# Side Chains at the Interface: A Minibinder Against a DUF4783 Protein

A phenylalanine sits among the strands of the target, a DUF4783 domain-containing protein from Mucilaginibacter, on a surface it shares with a tyrosine, two valines and several charged residues. A 94-residue minibinder meets this surface with its third and fourth helices.

Target sequence: MKLLYLPFLIAFYMASAATVTDPIDKVAGLIRQGNVRELSKIFATNIEITIQGEENVYSKVQAGLILDKFFSQNKPVSVKMLHKVNSNPNYLFGVLILNTQKEPFRIAYTLKETEGSLMLIELRIETEKVK

Starting binder: GEELELVRDFLREQAEFLYEELFEKDGLEKIMRDPEYAIRLFSRMYWRYQRRYEEAEESGRYSEETLRRFEERIDRIFAVMLDALVEFVRRAQQ

All structures and binding changes here are computed predictions, and none has been checked by measurement. Each mutant is made from, and compared with, the best design so far, called the incumbent. Replacements always belong to the binder.

## Mutant 1

Can Q50T out-bind the starting design? Yes, by a wide predicted margin, and it becomes the incumbent. On helix 3, glutamine hydrogen-bonds to target H83 and rests against H83 and V95. Threonine keeps that packing but bonds to target R106 instead. Its short, branched side chain probably suits a spot that is partly greasy and partly polar.

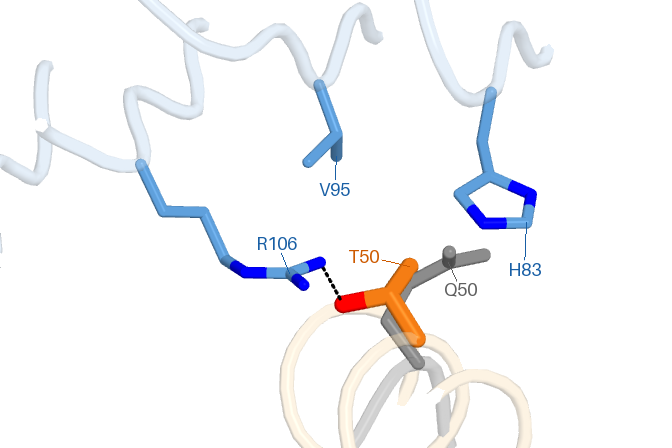
Q50T, with the old side chain in gray, the new one in orange, and target H83, V95 and R106 in blue. Each close-up shows one of several predicted models, with close polar atoms joined by dashes; the text counts only contacts that most of the models share.

## Mutant 2

Does F42D/A79L/L82R improve affinity? No, predicted affinity drops sharply. Binder F42 and L82 originally meet target F93 from different helices, while binder A79 grazes target S87. The mutant cannot be placed reliably, so its contacts are unknown, but putting two charges beside an aromatic ring is a plausible cause.

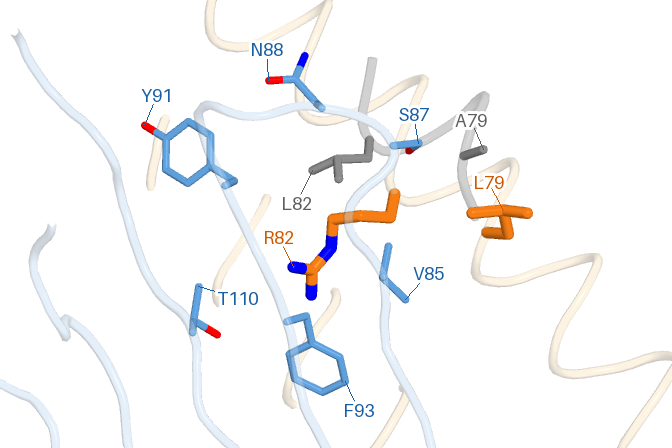
L82R and A79L near target S87, N88, Y91 and F93.

## Mutant 3

Does R44N/W47D/E71Y leave affinity intact? No, computed affinity falls steeply. Binder position 44 loses salt bridges to target E48 and E55. Position 47 trades broad packing on target R106, A108, R124 and E126 for a salt bridge to R106, and the new tyrosine finds no steady partner. No replacement can be blamed alone.

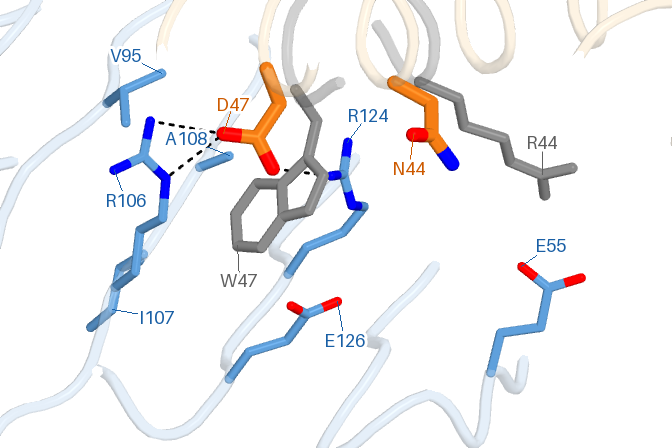
W47D and R44N with target E55, R106, A108, R124 and E126.

## Mutant 4

Would F42L/Y49D/E54M disrupt binding? Yes, predicted binding is badly disrupted. Leucine loses the phenylalanine's contact with target F93, and aspartate loses a faint touch on target H83. Methionine lies against target E128 but cannot keep the salt bridge to R106. Losing aromatic packing and a charge pair together may explain the drop.

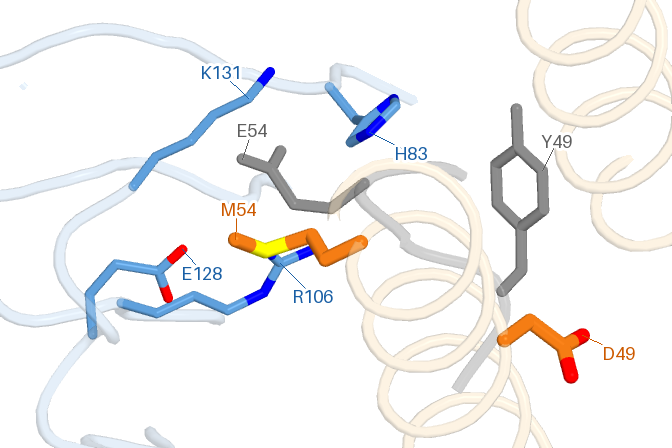
E54M and Y49D with target H83, R106 and E128.

## Mutant 5

Could I39L/E71Y/D83Q give a tighter hold? No, the modelled hold is much looser. Binder I39 spans target Y91 and F93, whereas leucine, branched differently, reaches only Y91. The new tyrosine settles against target H83, and glutamine keeps the hydrogen bond to target N88. Poorer coverage of the aromatic pair is a possible cause.

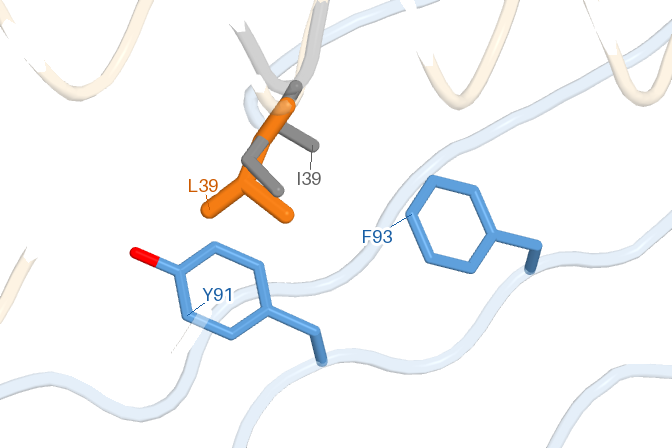
I39L beside target Y91 and F93.

## Mutant 6

Can F42W/S43L/E58D out-bind the incumbent? No, it is predicted to fall short. Tryptophan contacts target V85 rather than F93. Leucine still meets F93 but lacks the hydroxyl that bonds to target E122, and the shorter acid at binder position 58 loses its salt bridge to target K131. Each could contribute.

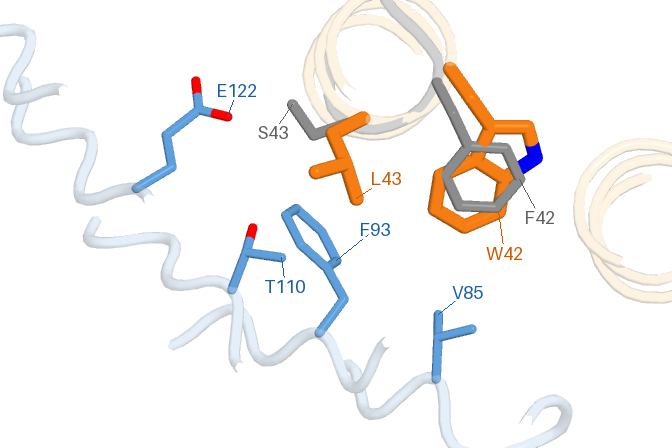
S43L and F42W with target V85, F93 and E122.

## Mutant 7

Could you tell me whether D83H improves affinity? No, predicted affinity drops. On helix 4, both aspartate and histidine hydrogen-bond to target loop residue N88. Binder R40 loses a bond to the backbone of target I121, but the local contacts do not explain the result.

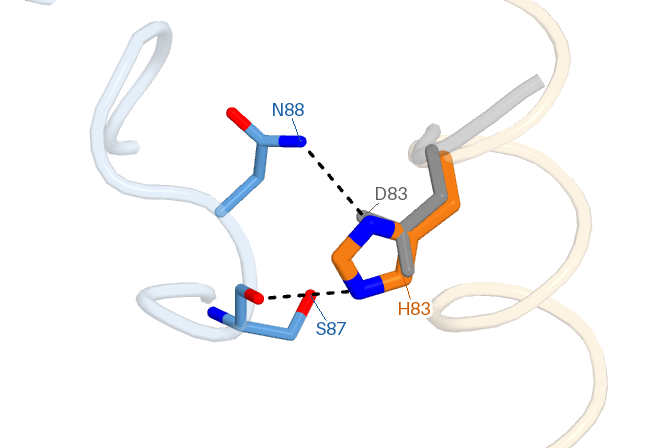
D83H beside target S87 and N88.

## Mutant 8

Does E71I leave affinity intact? No, computed affinity declines. This helix 4 glutamate only brushes target H83, and isoleucine makes no lasting contact. So small a difference leaves the loss largely unexplained.

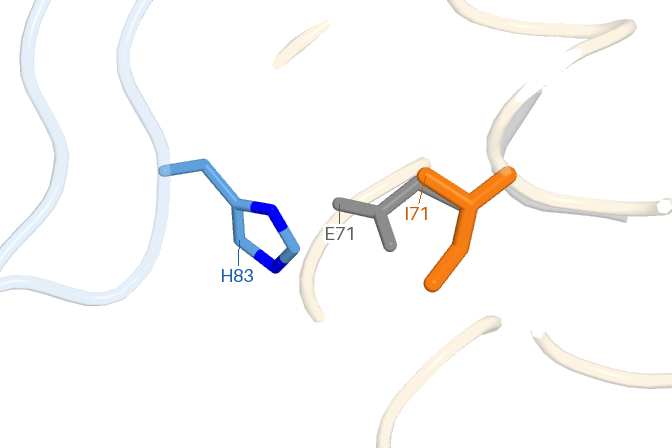
E71I near target H83.

## Mutant 9

Would E58D/E71Q/V86D disrupt binding? Yes, severely, in the prediction. The binder shifts on the target. Its position 86 leaves target N88, N90 and Y91 for V85, N86 and S87, while position 71 moves from near target H83 to E128 and V130. Position 58 loses target K131. The new hydrogen bonds apparently cannot make up for the original fit.

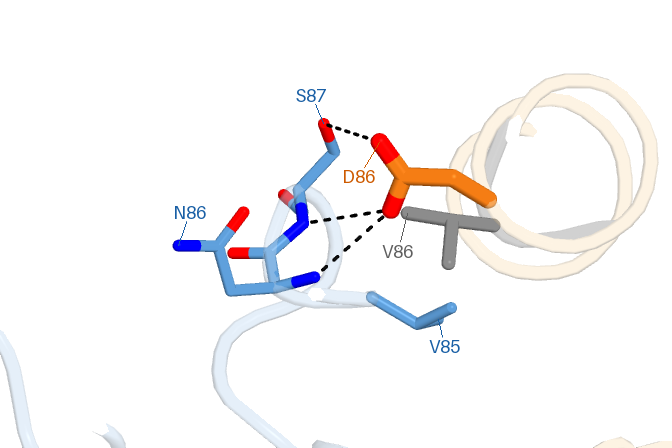
V86D near target V85, N86 and S87, with the old binder laid onto the new pose.

## Mutant 10

Could V86N tighten the hold? No, a far looser hold is expected. Valine on helix 4 nestles against target N88, N90 and Y91, but asparagine retains only Y91. Binder E36 and E58 also lose packing. Reduced contact with the target loop may matter more than polarity itself.

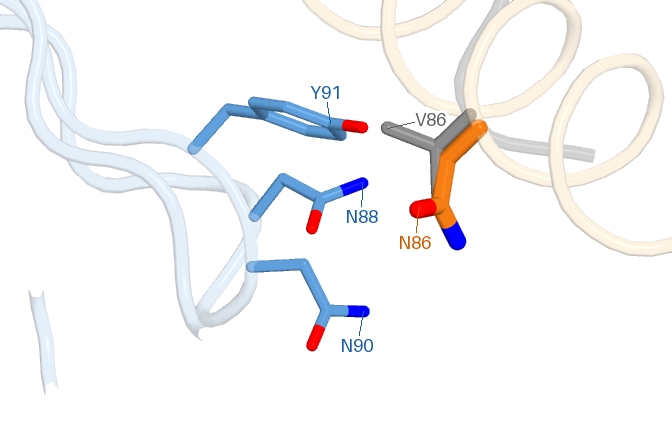
V86N with target N88, N90 and Y91.

## Mutant 11

Can R40D out-bind the incumbent? No, it falls far short in predicted binding. This helix 3 arginine pairs with target E48 and bonds to the backbone of I121. No dependable pose emerges for the mutant, so any reason is tentative: a short acid may fit poorly beside E48 in this design.

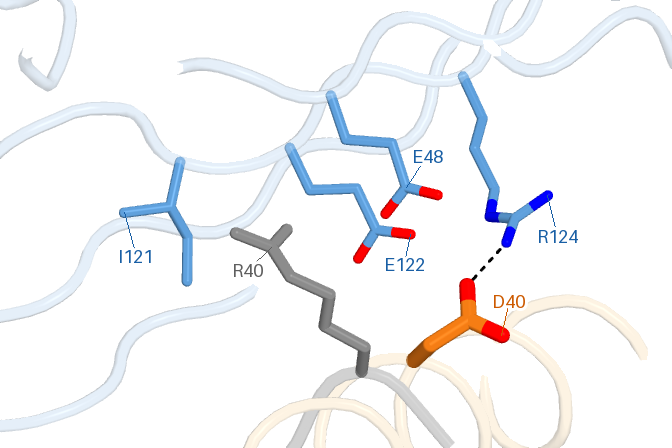
R40D with target E48, I121, E122 and R124.

## Mutant 12

Does E36R/A79R/D83S improve affinity? No, modelled affinity plunges. Binder E36 hydrogen-bonds to target Y91 and pairs with K112, whereas arginine, positive like that lysine, hardly meets either. Serine loses the bond to target N88. Closer contact between binder position 79 and target S87 seems too little compensation.

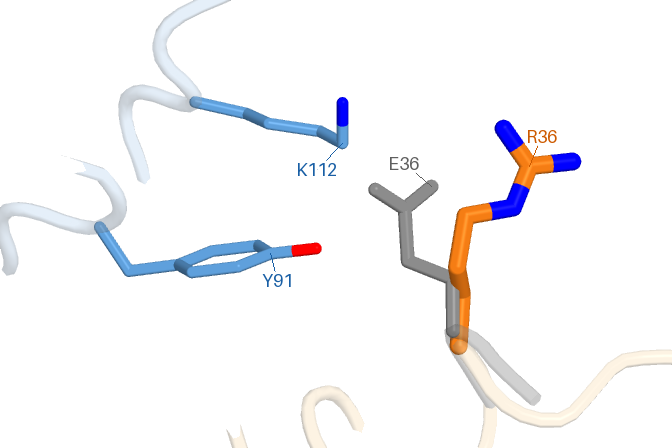
E36R beside target Y91 and K112.

## Mutant 13

Does W47E leave affinity intact? Yes, predicted affinity is about the same, and the incumbent stays. Glutamate gives up the tryptophan's packing on target R106 and E126, but still touches A108 and forms a salt bridge with R124. A well-placed charge may therefore offset the loss of a large ring.

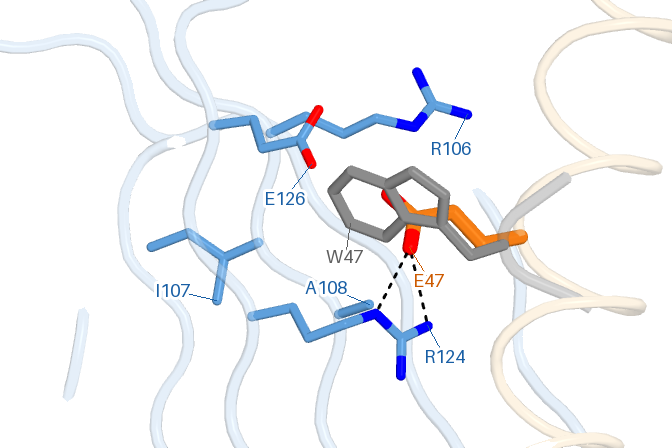
W47E with target R106, A108, R124 and E126.

## Mutant 14

Would F42R/E54L/E58Q disrupt binding? Yes, computed binding is much weaker. The binder moves, and arginine bonds to the backbone of target Y91 in place of the old packing on F93. Leucine meets target L82 and glutamine skims target E128, leaving behind salt bridges to R106 and K131. The damage may be shared among all three.

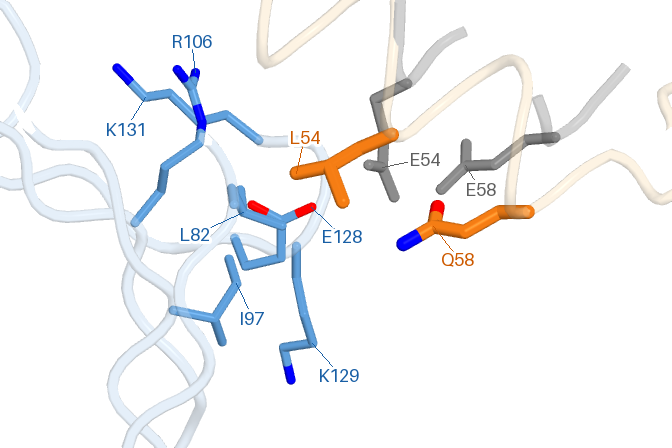
E54L and E58Q with target L82, R106, E128 and K131.

## Mutant 15

Could Y46V/R51I/E71R give a tighter hold? Yes, a much tighter one is predicted, and this mutant becomes the incumbent, keeping Q50T. Arginine at binder position 71 turns a glancing contact into hydrogen bonds with target H83 and the backbone of target L82. Isoleucine still lies against target R106 without the like charge, though a salt bridge to E128 goes. Valine keeps target V85 while releasing H83 and V95. New bonds and relieved repulsion plausibly outweigh the losses, but their shares cannot be separated.

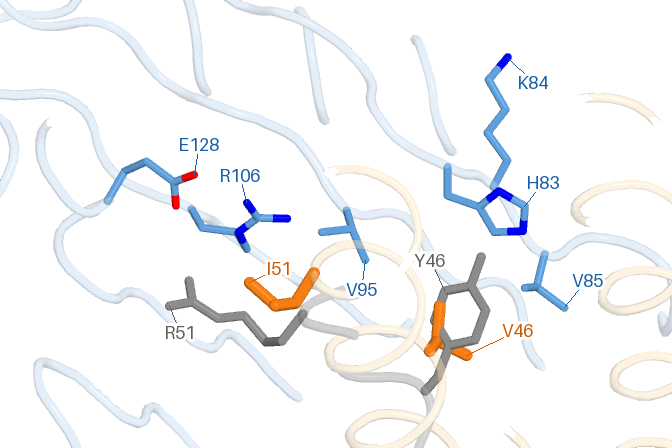
Y46V and R51I with target H83, V85, V95, R106 and E128.

## Mutant 16

Can R40N/Y49L/E54W out-bind the new incumbent? No, the prediction is a tie. Asparagine replaces a salt bridge to target E48 with hydrogen bonds to E48 and E122, and leucine preserves packing on target H83. Tryptophan exchanges a bridge to target R106 for contact with V130 and K131, while binder R71 loses its hydrogen bonds. These trades appear to balance.

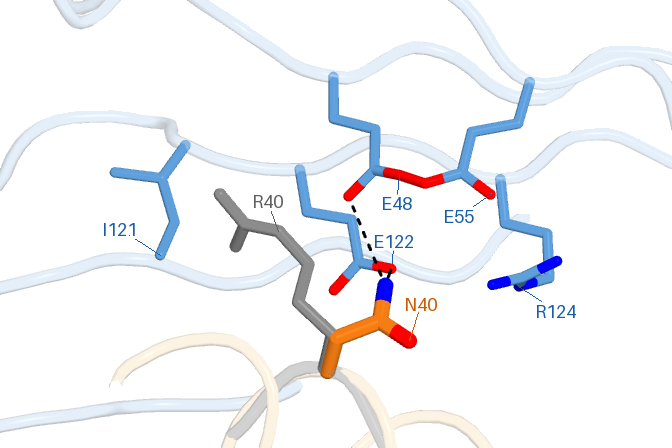
R40N with target E48, E55 and E122.

## Mutant 17

Does S43R improve affinity? No, predicted affinity is steady. Arginine stays against target F93 and turns serine's hydrogen bond with E122 into a salt bridge. It also lies against positively charged target R124, which may cancel the benefit.

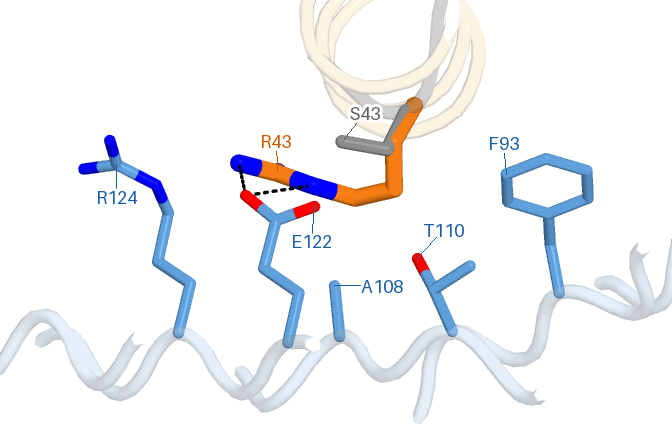
S43R with target F93, E122 and R124.

## Mutant 18

Does E36S/S43M/V86D leave affinity intact? Yes, computed affinity holds about level. Serine loses target Y91 and K112. Methionine gives up a hydrogen bond but spreads across target F93, A108, E122 and R124. Aspartate keeps the valine's packing and adds hydrogen bonds to target N88 and N90. Those gains may cover the losses.

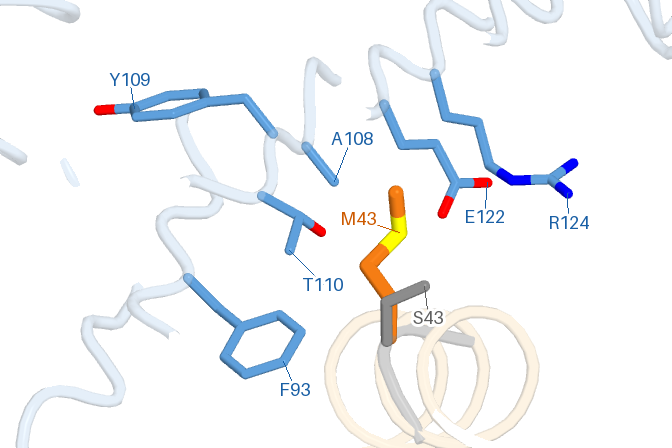
S43M with target F93, A108, E122 and R124.

## Mutant 19

Would R40E/R44K/Y49F disrupt binding? No, predicted binding looks undisturbed. Glutamate loses the salt bridge to target E48 and sits near the like charges of E48, E55 and E122. Lysine stays against target R124 and gains a bridge to E55, while phenylalanine keeps contact with target H83. The new bridge may help, but the contacts do not fully explain this tolerance.

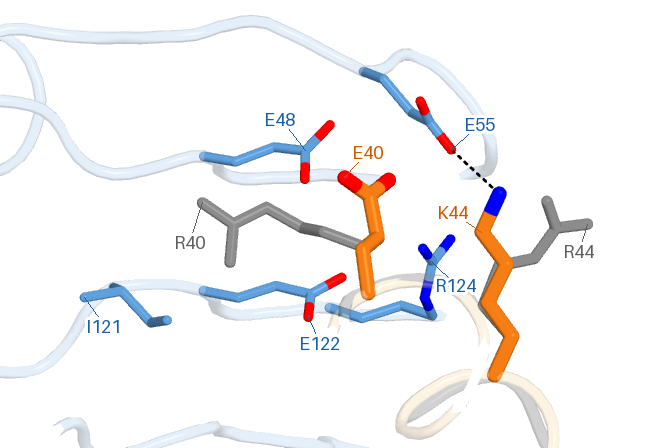
R40E and R44K with target E48, E55, E122 and R124.

## What the target wants

The best design by prediction is mutant 15, which carries Y46V/Q50T/R51I/E71R relative to the start.

Final binder: GEELELVRDFLREQAEFLYEELFEKDGLEKIMRDPEYAIRLFSRMVWRYTIRYEEAEESGRYSEETLRRFRERIDRIFAVMLDALVEFVRRAQQ

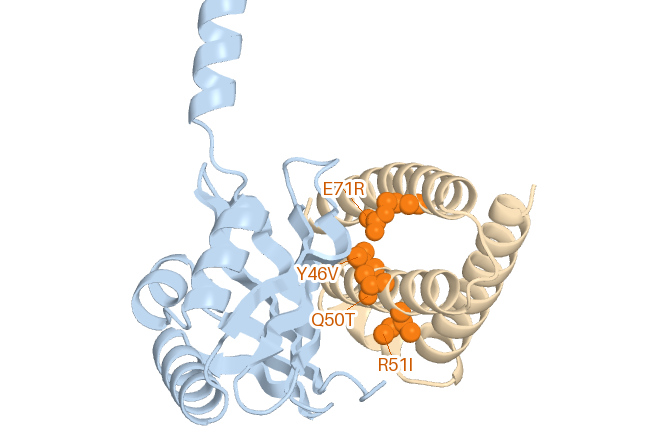
The whole final complex, with the target pale blue, the binder pale orange and side chains that differ from the start as orange spheres.

The predictions favor hydrophobic cover for target V85, Y91 and F93, supplied by binder I39, F42 and V46 on helix 3 and L82 and V86 on helix 4. Threonine at binder position 50 is the only replacement that helps when made alone. Valine at 46, isoleucine at 51 and a hydrogen-bonding arginine at 71 are favored as a group.

Around this center, the favored design pairs binder E36, R40, E54 and E58 with target K112, E48, R106 and K131, respectively, and bonds binder D83 to target N88. There is latitude where new contacts replace old ones: binder position 47 accepts tryptophan or glutamate, and 43 accepts serine or arginine.

The predictions argue against R40D, E71I, D83H and V86N as lone replacements, and every combination that removes binder F42 or I39 fares worse. Context matters too, since acids at binder positions 40 and 86 appear in both heavy losses and ties. The safest course is to preserve the packing on the target's aromatic pair and avoid giving up a polar partner without gaining a contact in return.